The target is a DUF982 domain-containing protein from an unclassified Mesorhizobium.

Target sequence: MTKKSFGRPVPILVGLGFPRHVENIWQAYDVLNEWPSRGPAHKAAFDACRAGLADEVDAETVRAAFEAFARKAGILAHDVAAEIPGRHQSHCGSRRRLKCPAGHVTC

Starting minibinder: SEQEEEEDEDRTIRILLKGARKLVERARRRGNDDIVEEIERLIEKAEEKNDADAFLVVFTAILSLVRKAS

Modelled complex:
């Protein structure tokens, strides 16, 4: 039993298929542990999860930080952004993508 | 759309600010005025950038300060 449940799940799209519903801090922590990139949004959500598990912040705050991470990573289902299956954030700099010249971090 | 994205970011910032406010109040009740001042300075920095990503960095710093003070 845990007070670590989110009041509303965070729906995320990882891989193909139906959205995964992240329902609590442990599930959010698992997603963050498997995530390949470690930007500022990842660190904020990861530290928020650790703080939530230590009862230092409430689950509402953790949910907000995790949702922000999911939005930045482009996996938040509510943001109906088109995701190409098999594409991850780290691949936007491929030489085959002439629209993202060297020096731009938006890829 | 940009309007929809901006609304979601604003809601996220608002909820994170509410969480940060609780942490500030805890530090204030403990008499840690230096920590309260630093947290408020970090929040002001994030608001100047008006950027959710910048606020997430600041939020991480706030969590670190609170853990150090406890």
């Amino acid at each position: 039993m845990t007070k670590k449940s989110f009041g509303r799940p965070v729906p995320i799209l990882v891989g193909l298929g139906f959205p995964r519903h992240v329902e609590n801090i442990w599930q959010a922590y698992d997603v963050l542990n498997e995530w390949p990139s470690r930007g500022p949004a990842h660190k904020a959500a990861f530290d928020a999860c650790r703080a939530g598990l230590a009862d230092e912040v409430d689950a509402e705050t953790v949910r907000a930080a995790f949702e922000a991470f999911a939005r930045k990573a482009g996996i938040l289902a509510h943001d109906v952004a088109a995701e190409i299956p098999g594409r991850h954030q780290s691949h936007c700099g491929s030489r085959r993508r002439l629209k993202c010249p060297a020096g731009h971090v938006t890829c | 759309s940009e309007q929809e994205e901006e609304e979601d970011e604003d809601r996220t910032i608002r909820i994170l600010l509410k969480g940060a406010r609780k942490l500030v109040e805890r530090a204030r009740r403990r008499g840690n005025d230096d920590i309260v001042e630093e947290i408020e300075r970090l929040i002001e920095k994030a608001e100047e950038k008006n950027d959710a990503d910048a606020f997430l960095v600041v939020f991480t710093a706030i969590l670190s300060l609170v853990r150090k003070a406890s």

All the structures and outcomes described here are predictions from a model, and none has been checked by experiment.

The first round combined Glu5Asp with Phe59Tyr, and the pair was expected to reduce affinity sharply. Glu5, in the binder's first helix, had no lasting contact with the target, while Phe59, in its third helix, rested against the target's Thr61. The variant could not be placed on the target with confidence. Tyrosine's hydroxyl may have been awkward to fit, though neither swap was tested alone. The starting design remained the running best.

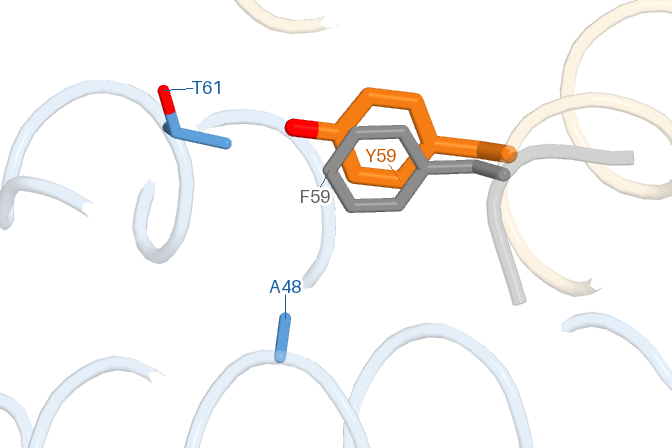
Phe59Tyr beside the target's Ala48 and Thr61, with the old side chain in gray, the new one in orange and target residues in blue. Only one of the repeated predictions is pictured each time, with dashes for its possible hydrogen bonds; some don't hold up in repeat predictions, and the text doesn't count them.

Round two tried Glu9Asp, which was expected to enhance affinity. Glu9, in the first helix, had made no steady contact, whereas the shorter aspartate just grazed the target's Arg71. An acid is a natural neighbor for arginine, but so faint a contact explains little of the gain. Asp9 was carried forward in the new running best.

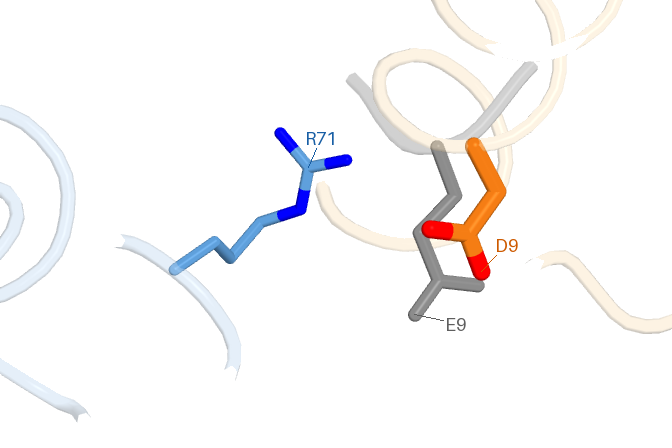
Glu9Asp with the target's Arg71.

Next came Leu23Lys and Val57Thr, with a large expected drop in affinity. The binder's Leu23 had packed against Val57 in a target loop, and the binder's own Val57 had lightly touched the target's Pro40. No reliable pose emerged for the variant. Both swaps put polar groups next to nonpolar target side chains, so either could have been responsible. Neither was kept.

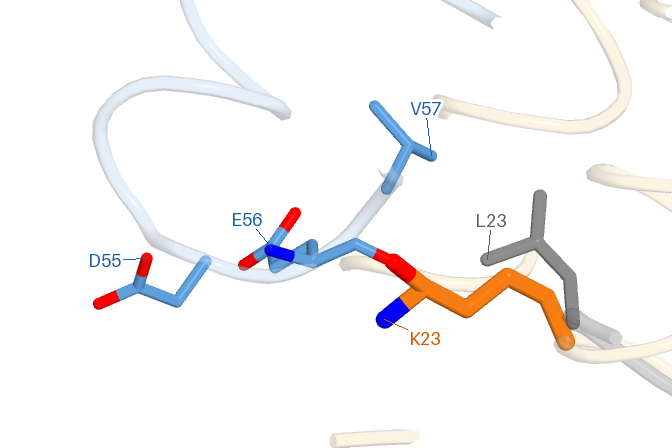
Leu23Lys near the target's Asp55, Glu56 and Val57.

Ser70Tyr, at the binder's very tip, was expected to reduce affinity in round four and was dropped. The serine had hydrogen-bonded to the target's Glu56, and the tyrosine packed against that residue instead. The binder's Arg67 gained a salt bridge to the same glutamate, but apparently neither new contact made up for losing the small hydrogen-bond donor.

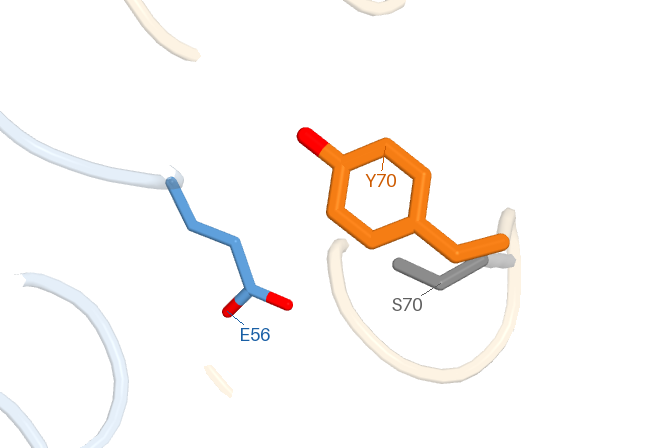
Ser70Tyr and the target's Glu56.

In round five, Leu16Phe and Gly19Asp together were expected to weaken binding severely. These positions sit one turn apart on the first helix, where Leu16 had packed on the target's Ala65 and Gly19 had brushed its Thr61. The model found no convincing pose afterward. A larger ring and a new charged side chain may have crowded a place where the two proteins lay close together. Both swaps were discarded.

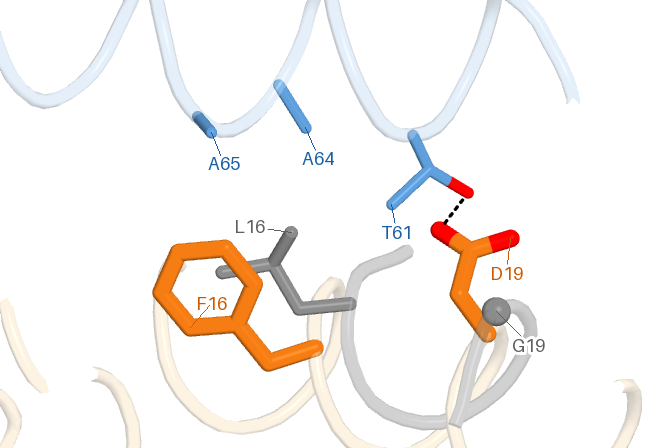
Leu16Phe and Gly19Asp opposite the target's Thr61, Ala64 and Ala65.

Round six made the single swap Asp53Leu, and expected affinity fell. Asp53, in the third helix, had formed a salt bridge with the target's Lys72. Leucine made only glancing contact with that lysine and with the target's Pro40 and Ala41. Although the binder's Leu56 picked up packing on the target's Ala65, the charge pair seems to have been worth more in this design, and Asp53 stayed.

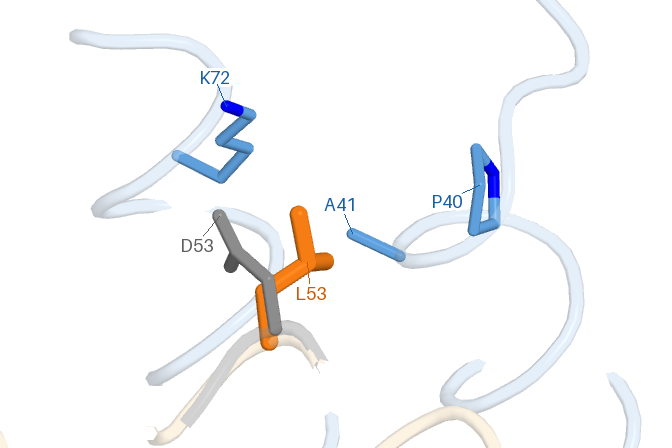
Asp53Leu among the target's Pro40, Ala41 and Lys72.

Lys18Asn and Leu56Val followed in round seven and were expected to reduce affinity greatly. Lys18, in the first helix, had a salt bridge to the target's Glu60, which the neutral asparagine did not replace. Leu56, in the third helix, had covered the target's Ala41 and Ala44, but the shorter valine packed only on Ala44. Each swap thus gave something up, and new contacts from the binder's Thr60 and Arg67 did not rescue the pair. The running best was unchanged.

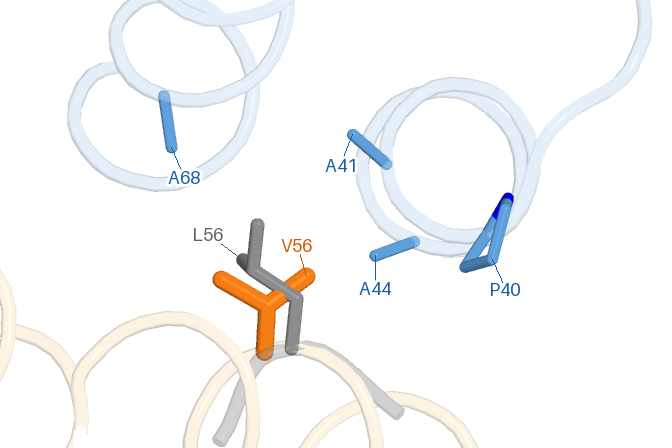
Leu56Val with the target's Pro40, Ala41, Ala44 and Ala68.

Round eight tested Leu56Asn alone, with a steep expected loss of affinity. Where leucine had lain across the target's Ala41 and Ala44, the variant had no dependable pose at all. Asparagine is close to leucine in size, but its amide needs hydrogen-bond partners that alanine methyl groups cannot supply. That suggested this spot needed a hydrophobic side chain, and Leu56 was retained.

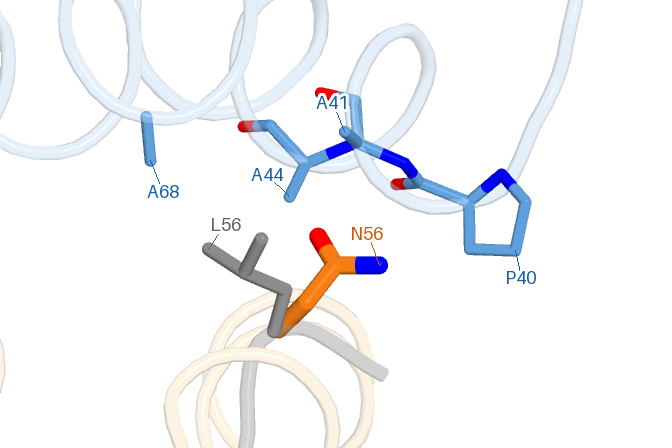
Leu56Asn, with the variant overlaid on the earlier design's pose, near the target's Pro40, Ala41, Ala44 and Ala68.

The ninth round paired Leu56Ala with Thr60Ser, a combination expected to reduce affinity. The binder's new Ala56 scarcely reached the target's Ala44 and Ala68. One turn along, Thr60 had packed on the target's Lys43, while Ser60 packed on its Ala44 and hydrogen-bonded to its Asp47. The binder's Asp8 also stopped packing on the target's Arg71. The missing leucine bulk was a plausible cause, though the serine's effect could not be separated from it. The pair was not adopted.

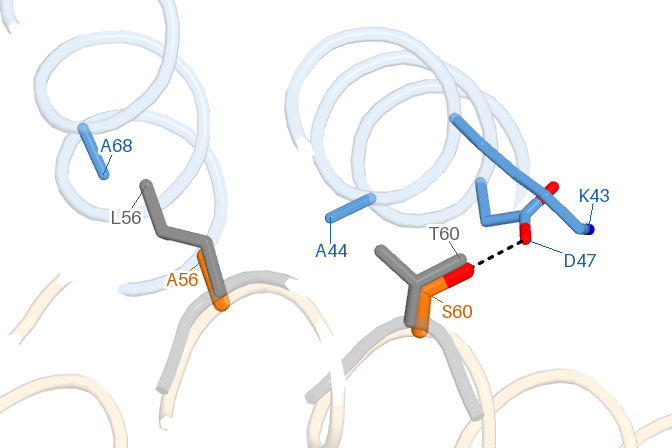
Thr60Ser and Leu56Ala, with the old binder overlaid on the new pose, beside the target's Lys43, Ala44, Asp47 and Ala68.

With Leu16Glu in round ten, affinity was expected to fall heavily. Leucine's packing on the target's Ala65 gave way to a complex that could not be modelled with confidence. Burying a carboxylate against alanine would strip away its water and offer nothing in return, which probably explains the result. The running best kept Leu16.

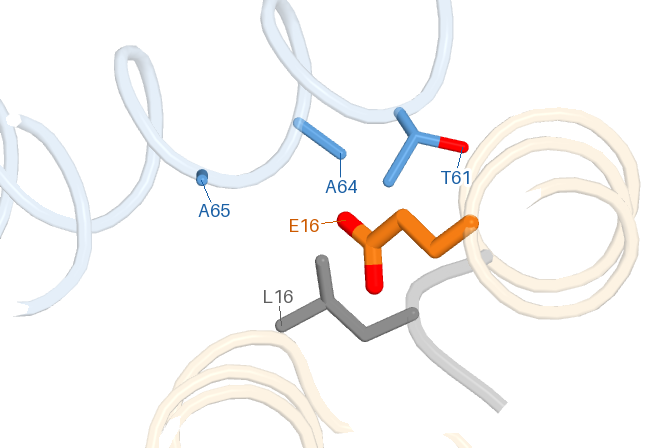
Leu16Glu facing the target's Thr61, Ala64 and Ala65.

Round eleven introduced Asp9Ala and Asp53Asn, which were expected to cut affinity substantially. The binder's Ala9 lost the light contact with the target's Arg71, and its Asn53 made a hydrogen bond to the target's Lys72 in place of the salt bridge. Removing two negative charges near these basic residues probably weakened the attraction, though each swap's share is unknown. Both aspartates stayed.

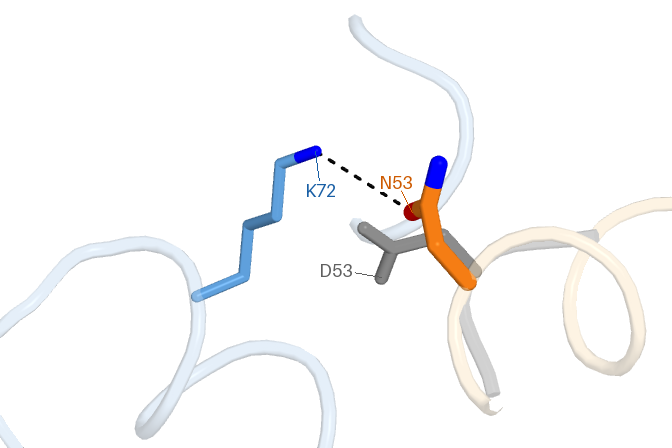
Asp53Asn and the target's Lys72.

Thr12Gln and Thr60Tyr, in round twelve, brought a large expected reduction in affinity. In the first helix, Thr12 had skimmed the target's Ala64, Ala68 and Arg71, and in the third, Thr60 had rested on its Lys43. No trustworthy pose was found with the replacements. Both are longer than threonine, so one or both may have held the binder away from the surface. They were set aside.

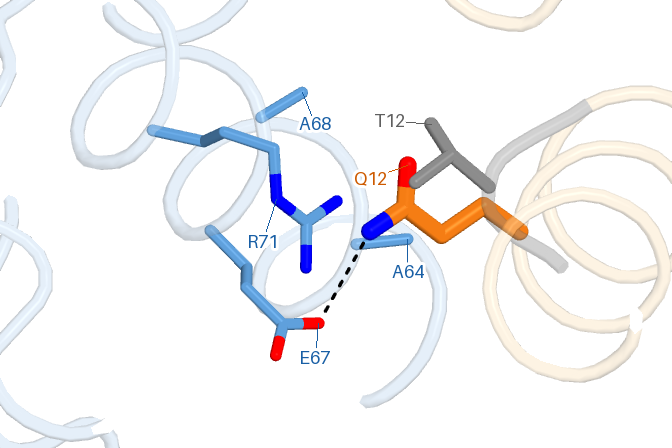
Thr12Gln near the target's Ala64, Glu67, Ala68 and Arg71.

Round thirteen tried Leu56Ile, and this too was expected to reduce affinity. Isoleucine kept the packing on the target's Ala41 but traded Ala44 for Ala68. The two side chains have the same atoms, with isoleucine branching closer to the backbone, so shape appeared to matter here as well as hydrophobicity. Leucine again held its place.

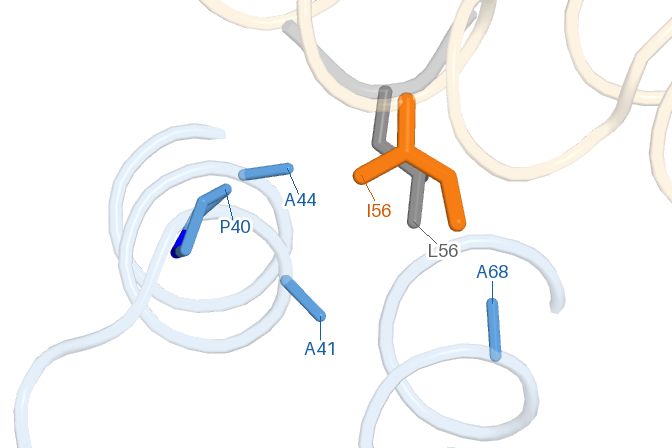
Leu56Ile against the target's Pro40, Ala41, Ala44 and Ala68.

In round fourteen, Thr60Ser and Val66Phe were expected to enhance affinity greatly. Thr60 had packed on the target's Lys43, whereas Ser60 hydrogen-bonded to the backbone of its Ala44. Farther along the third helix, Val66 had hardly reached the target's Glu56, and the larger phenylalanine packed against it. The binder's Leu16 took over from Phe59 in packing on the target's Thr61, and the binder's Arg67 gained packing on the target's Arg50.

A smaller residue where the helices came close and a larger one across a gap could both have improved the fit, but no variant isolated either. Both entered the running best.

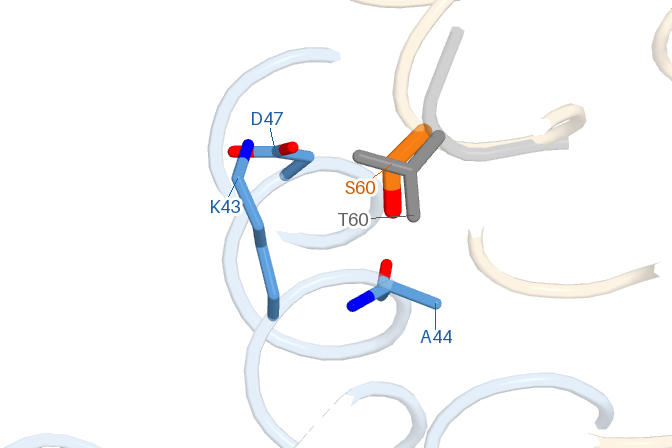
Thr60Ser with the target's Lys43, Ala44 and Asp47.

Round fifteen combined Ser64Asn and Arg67Tyr in the third helix, and expected affinity dropped sharply. Ser64 had only brushed the target's Lys43 and Asp47, while asparagine hydrogen-bonded to Asp47. Arg67 had sat against the target's like-charged Arg50. Tyrosine removed that repulsion, packed on the target's Arg50 and Ala51, and hydrogen-bonded to their backbone. The binder's Arg26 even gained a salt bridge to the target's Glu56. These favorable-looking contacts do not explain the outcome, and the swaps were left behind.

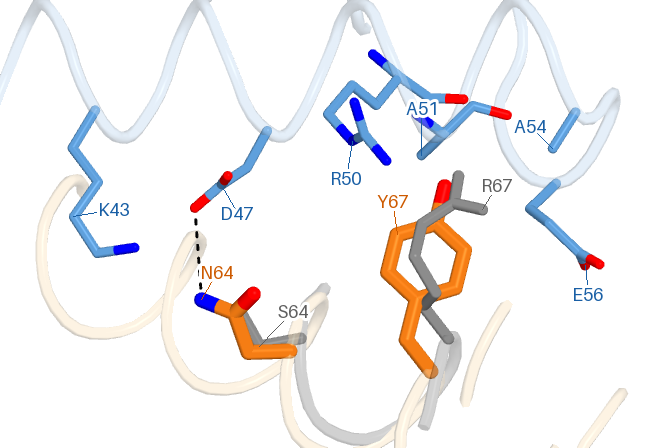
Arg67Tyr and Ser64Asn near the target's Lys43, Asp47, Arg50 and Ala51.

Ile15Pro and Ser64Gly were expected to reduce affinity by a wide margin in round sixteen. Ile15, in the first helix, had packed on the target's Glu60 and Ala64, but proline made only faint contact with Ala64. The binder's Gly64 had no steady partner, and its Leu16, Leu23 and Arg67 each lost some packing, although Phe59 returned to the target's Thr61. Proline and glycine both tend to destabilize helices, which may have compounded the lost contacts. The running best stood.

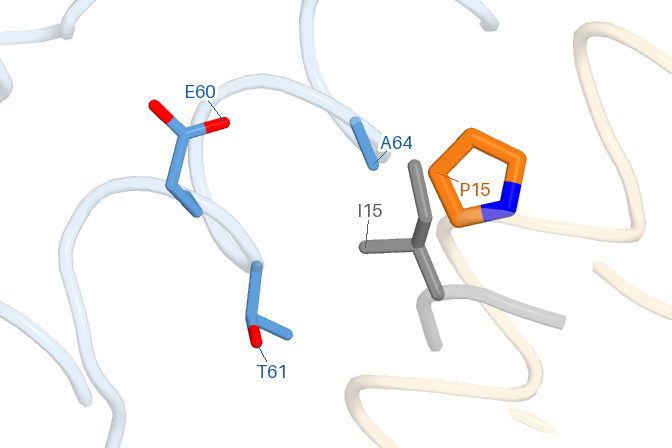
Ile15Pro opposite the target's Glu60, Thr61 and Ala64.

Round seventeen brought Glu4Asn and Ala52Phe, together expected to enhance affinity. The binder's position 4 had no steady contact before or after. Ala52, in the third helix, had none either, but phenylalanine reached the target's Ala68 and Lys72, whose methyl group and long carbon chain suit an aromatic ring. That lysine's salt bridge switched from the binder's Asp53 to its Asp9. The binder's Thr12 also gained a hydrogen bond to the target's Arg71, and its Leu56 added packing on the target's Pro40. The contacts pointed toward Phe52, though it was not tested alone. Both swaps joined the running best.

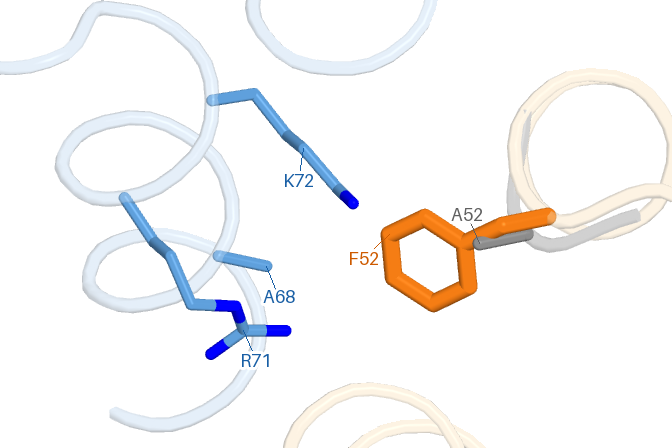
Ala52Phe beside the target's Ala68, Arg71 and Lys72.

For Leu56Ile with Leu63Glu in round eighteen, the expected loss of affinity was large. The binder's Leu56 had spanned the target's Pro40, Ala41 and Ala44, and isoleucine held only Ala41. Glu63, in the third helix, kept leucine's packing on the target's Asp47 and Ala48 and added a hydrogen bond to the Ala48 backbone, but it put a negative charge beside Asp47. The new polar contacts from the binder's Asp9 and Thr12 disappeared too. Isoleucine alone had cost less in an earlier design, hinting that repulsion added to the damage. Neither swap was retained.

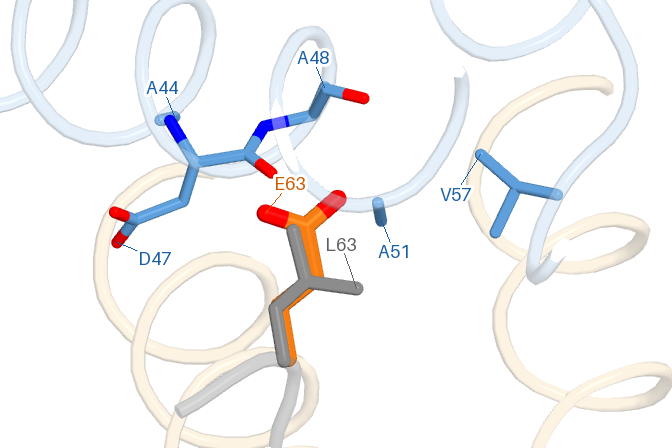
Leu63Glu near the target's Ala44, Asp47, Ala48 and Ala51.

Round nineteen paired Ile15Asn with Leu56Val, and these were expected to reduce affinity strongly. The binder's Asn15 only grazed the target's Ala64 and Glu67, giving up isoleucine's packing on Glu60 and Ala64. The binder's Val56 held the target's Ala41 but lost Pro40 and Ala44. Other contacts shifted, with the target's Lys72 pairing again with the binder's Asp53 instead of Asp9. Thinner hydrophobic packing on both helices was a likely cause, and the pair was rejected.

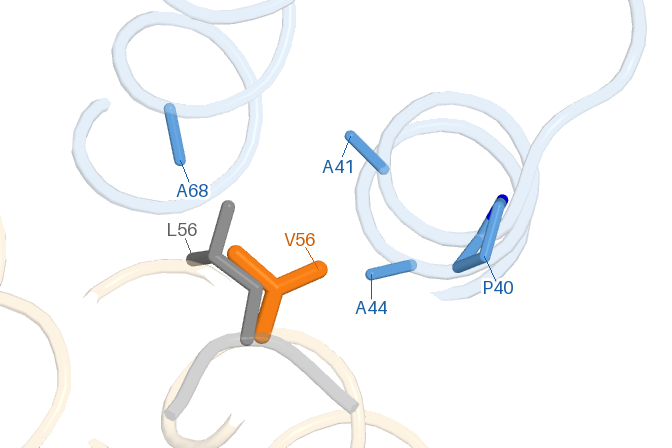
Leu56Val, with the old binder overlaid on the new pose, by the target's Pro40, Ala41, Ala44 and Ala68.

The best design overall was the one from round seventeen, carrying Glu4Asn, Glu9Asp, Ala52Phe, Thr60Ser and Val66Phe. Its interface was modelled with confidence, and its expected affinity was far above that of the starting design.

Final sequence: SEQNEEEDDDRTIRILLKGARKLVERARRRGNDDIVEEIERLIEKAEEKNDFDAFLVVFSAILSLFRKAS

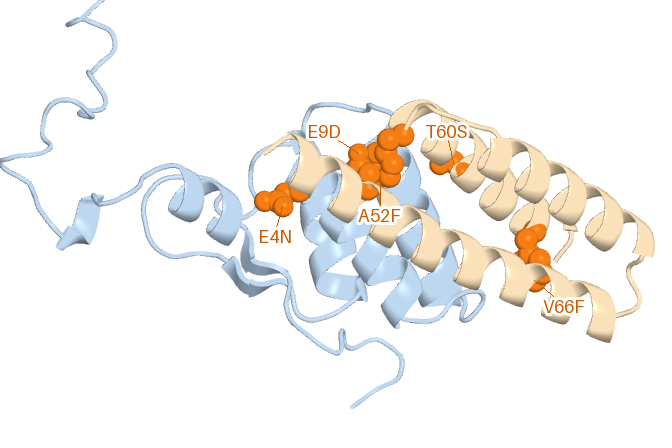
The whole final complex, with the target in pale blue, the binder in pale orange and the side chains that differ from the start as orange spheres.

For this target, the predictions favored a close hydrophobic fit to its alanine-rich helices. The clearest case was leucine at binder position 56, over the target's Pro40, Ala41 and Ala44, where every replacement fared worse. The binder's Leu16, on the target's Thr61 and Ala65, was also preferred. Paired swaps gave less direct support to the binder's Ile15, Leu23 and Leu63, and to phenylalanines at 52 and 66, which reached the target's Ala68 and Lys72 and its Glu56, respectively.

Around that core, the predictions favored acids near the target's Arg71 and Lys72, notably the binder's Asp9. The best design also had small hydroxyl side chains at binder positions 12 and 60, hydrogen-bonding to the target's Arg71 and to its Ala44 backbone and Asp47. They argued against polar or charged replacements for the core leucines and, more tentatively, against extra bulk at binder positions 12, 19 and 60, an acid facing the target's Asp47, and new proline or glycine residues in the contacting helices.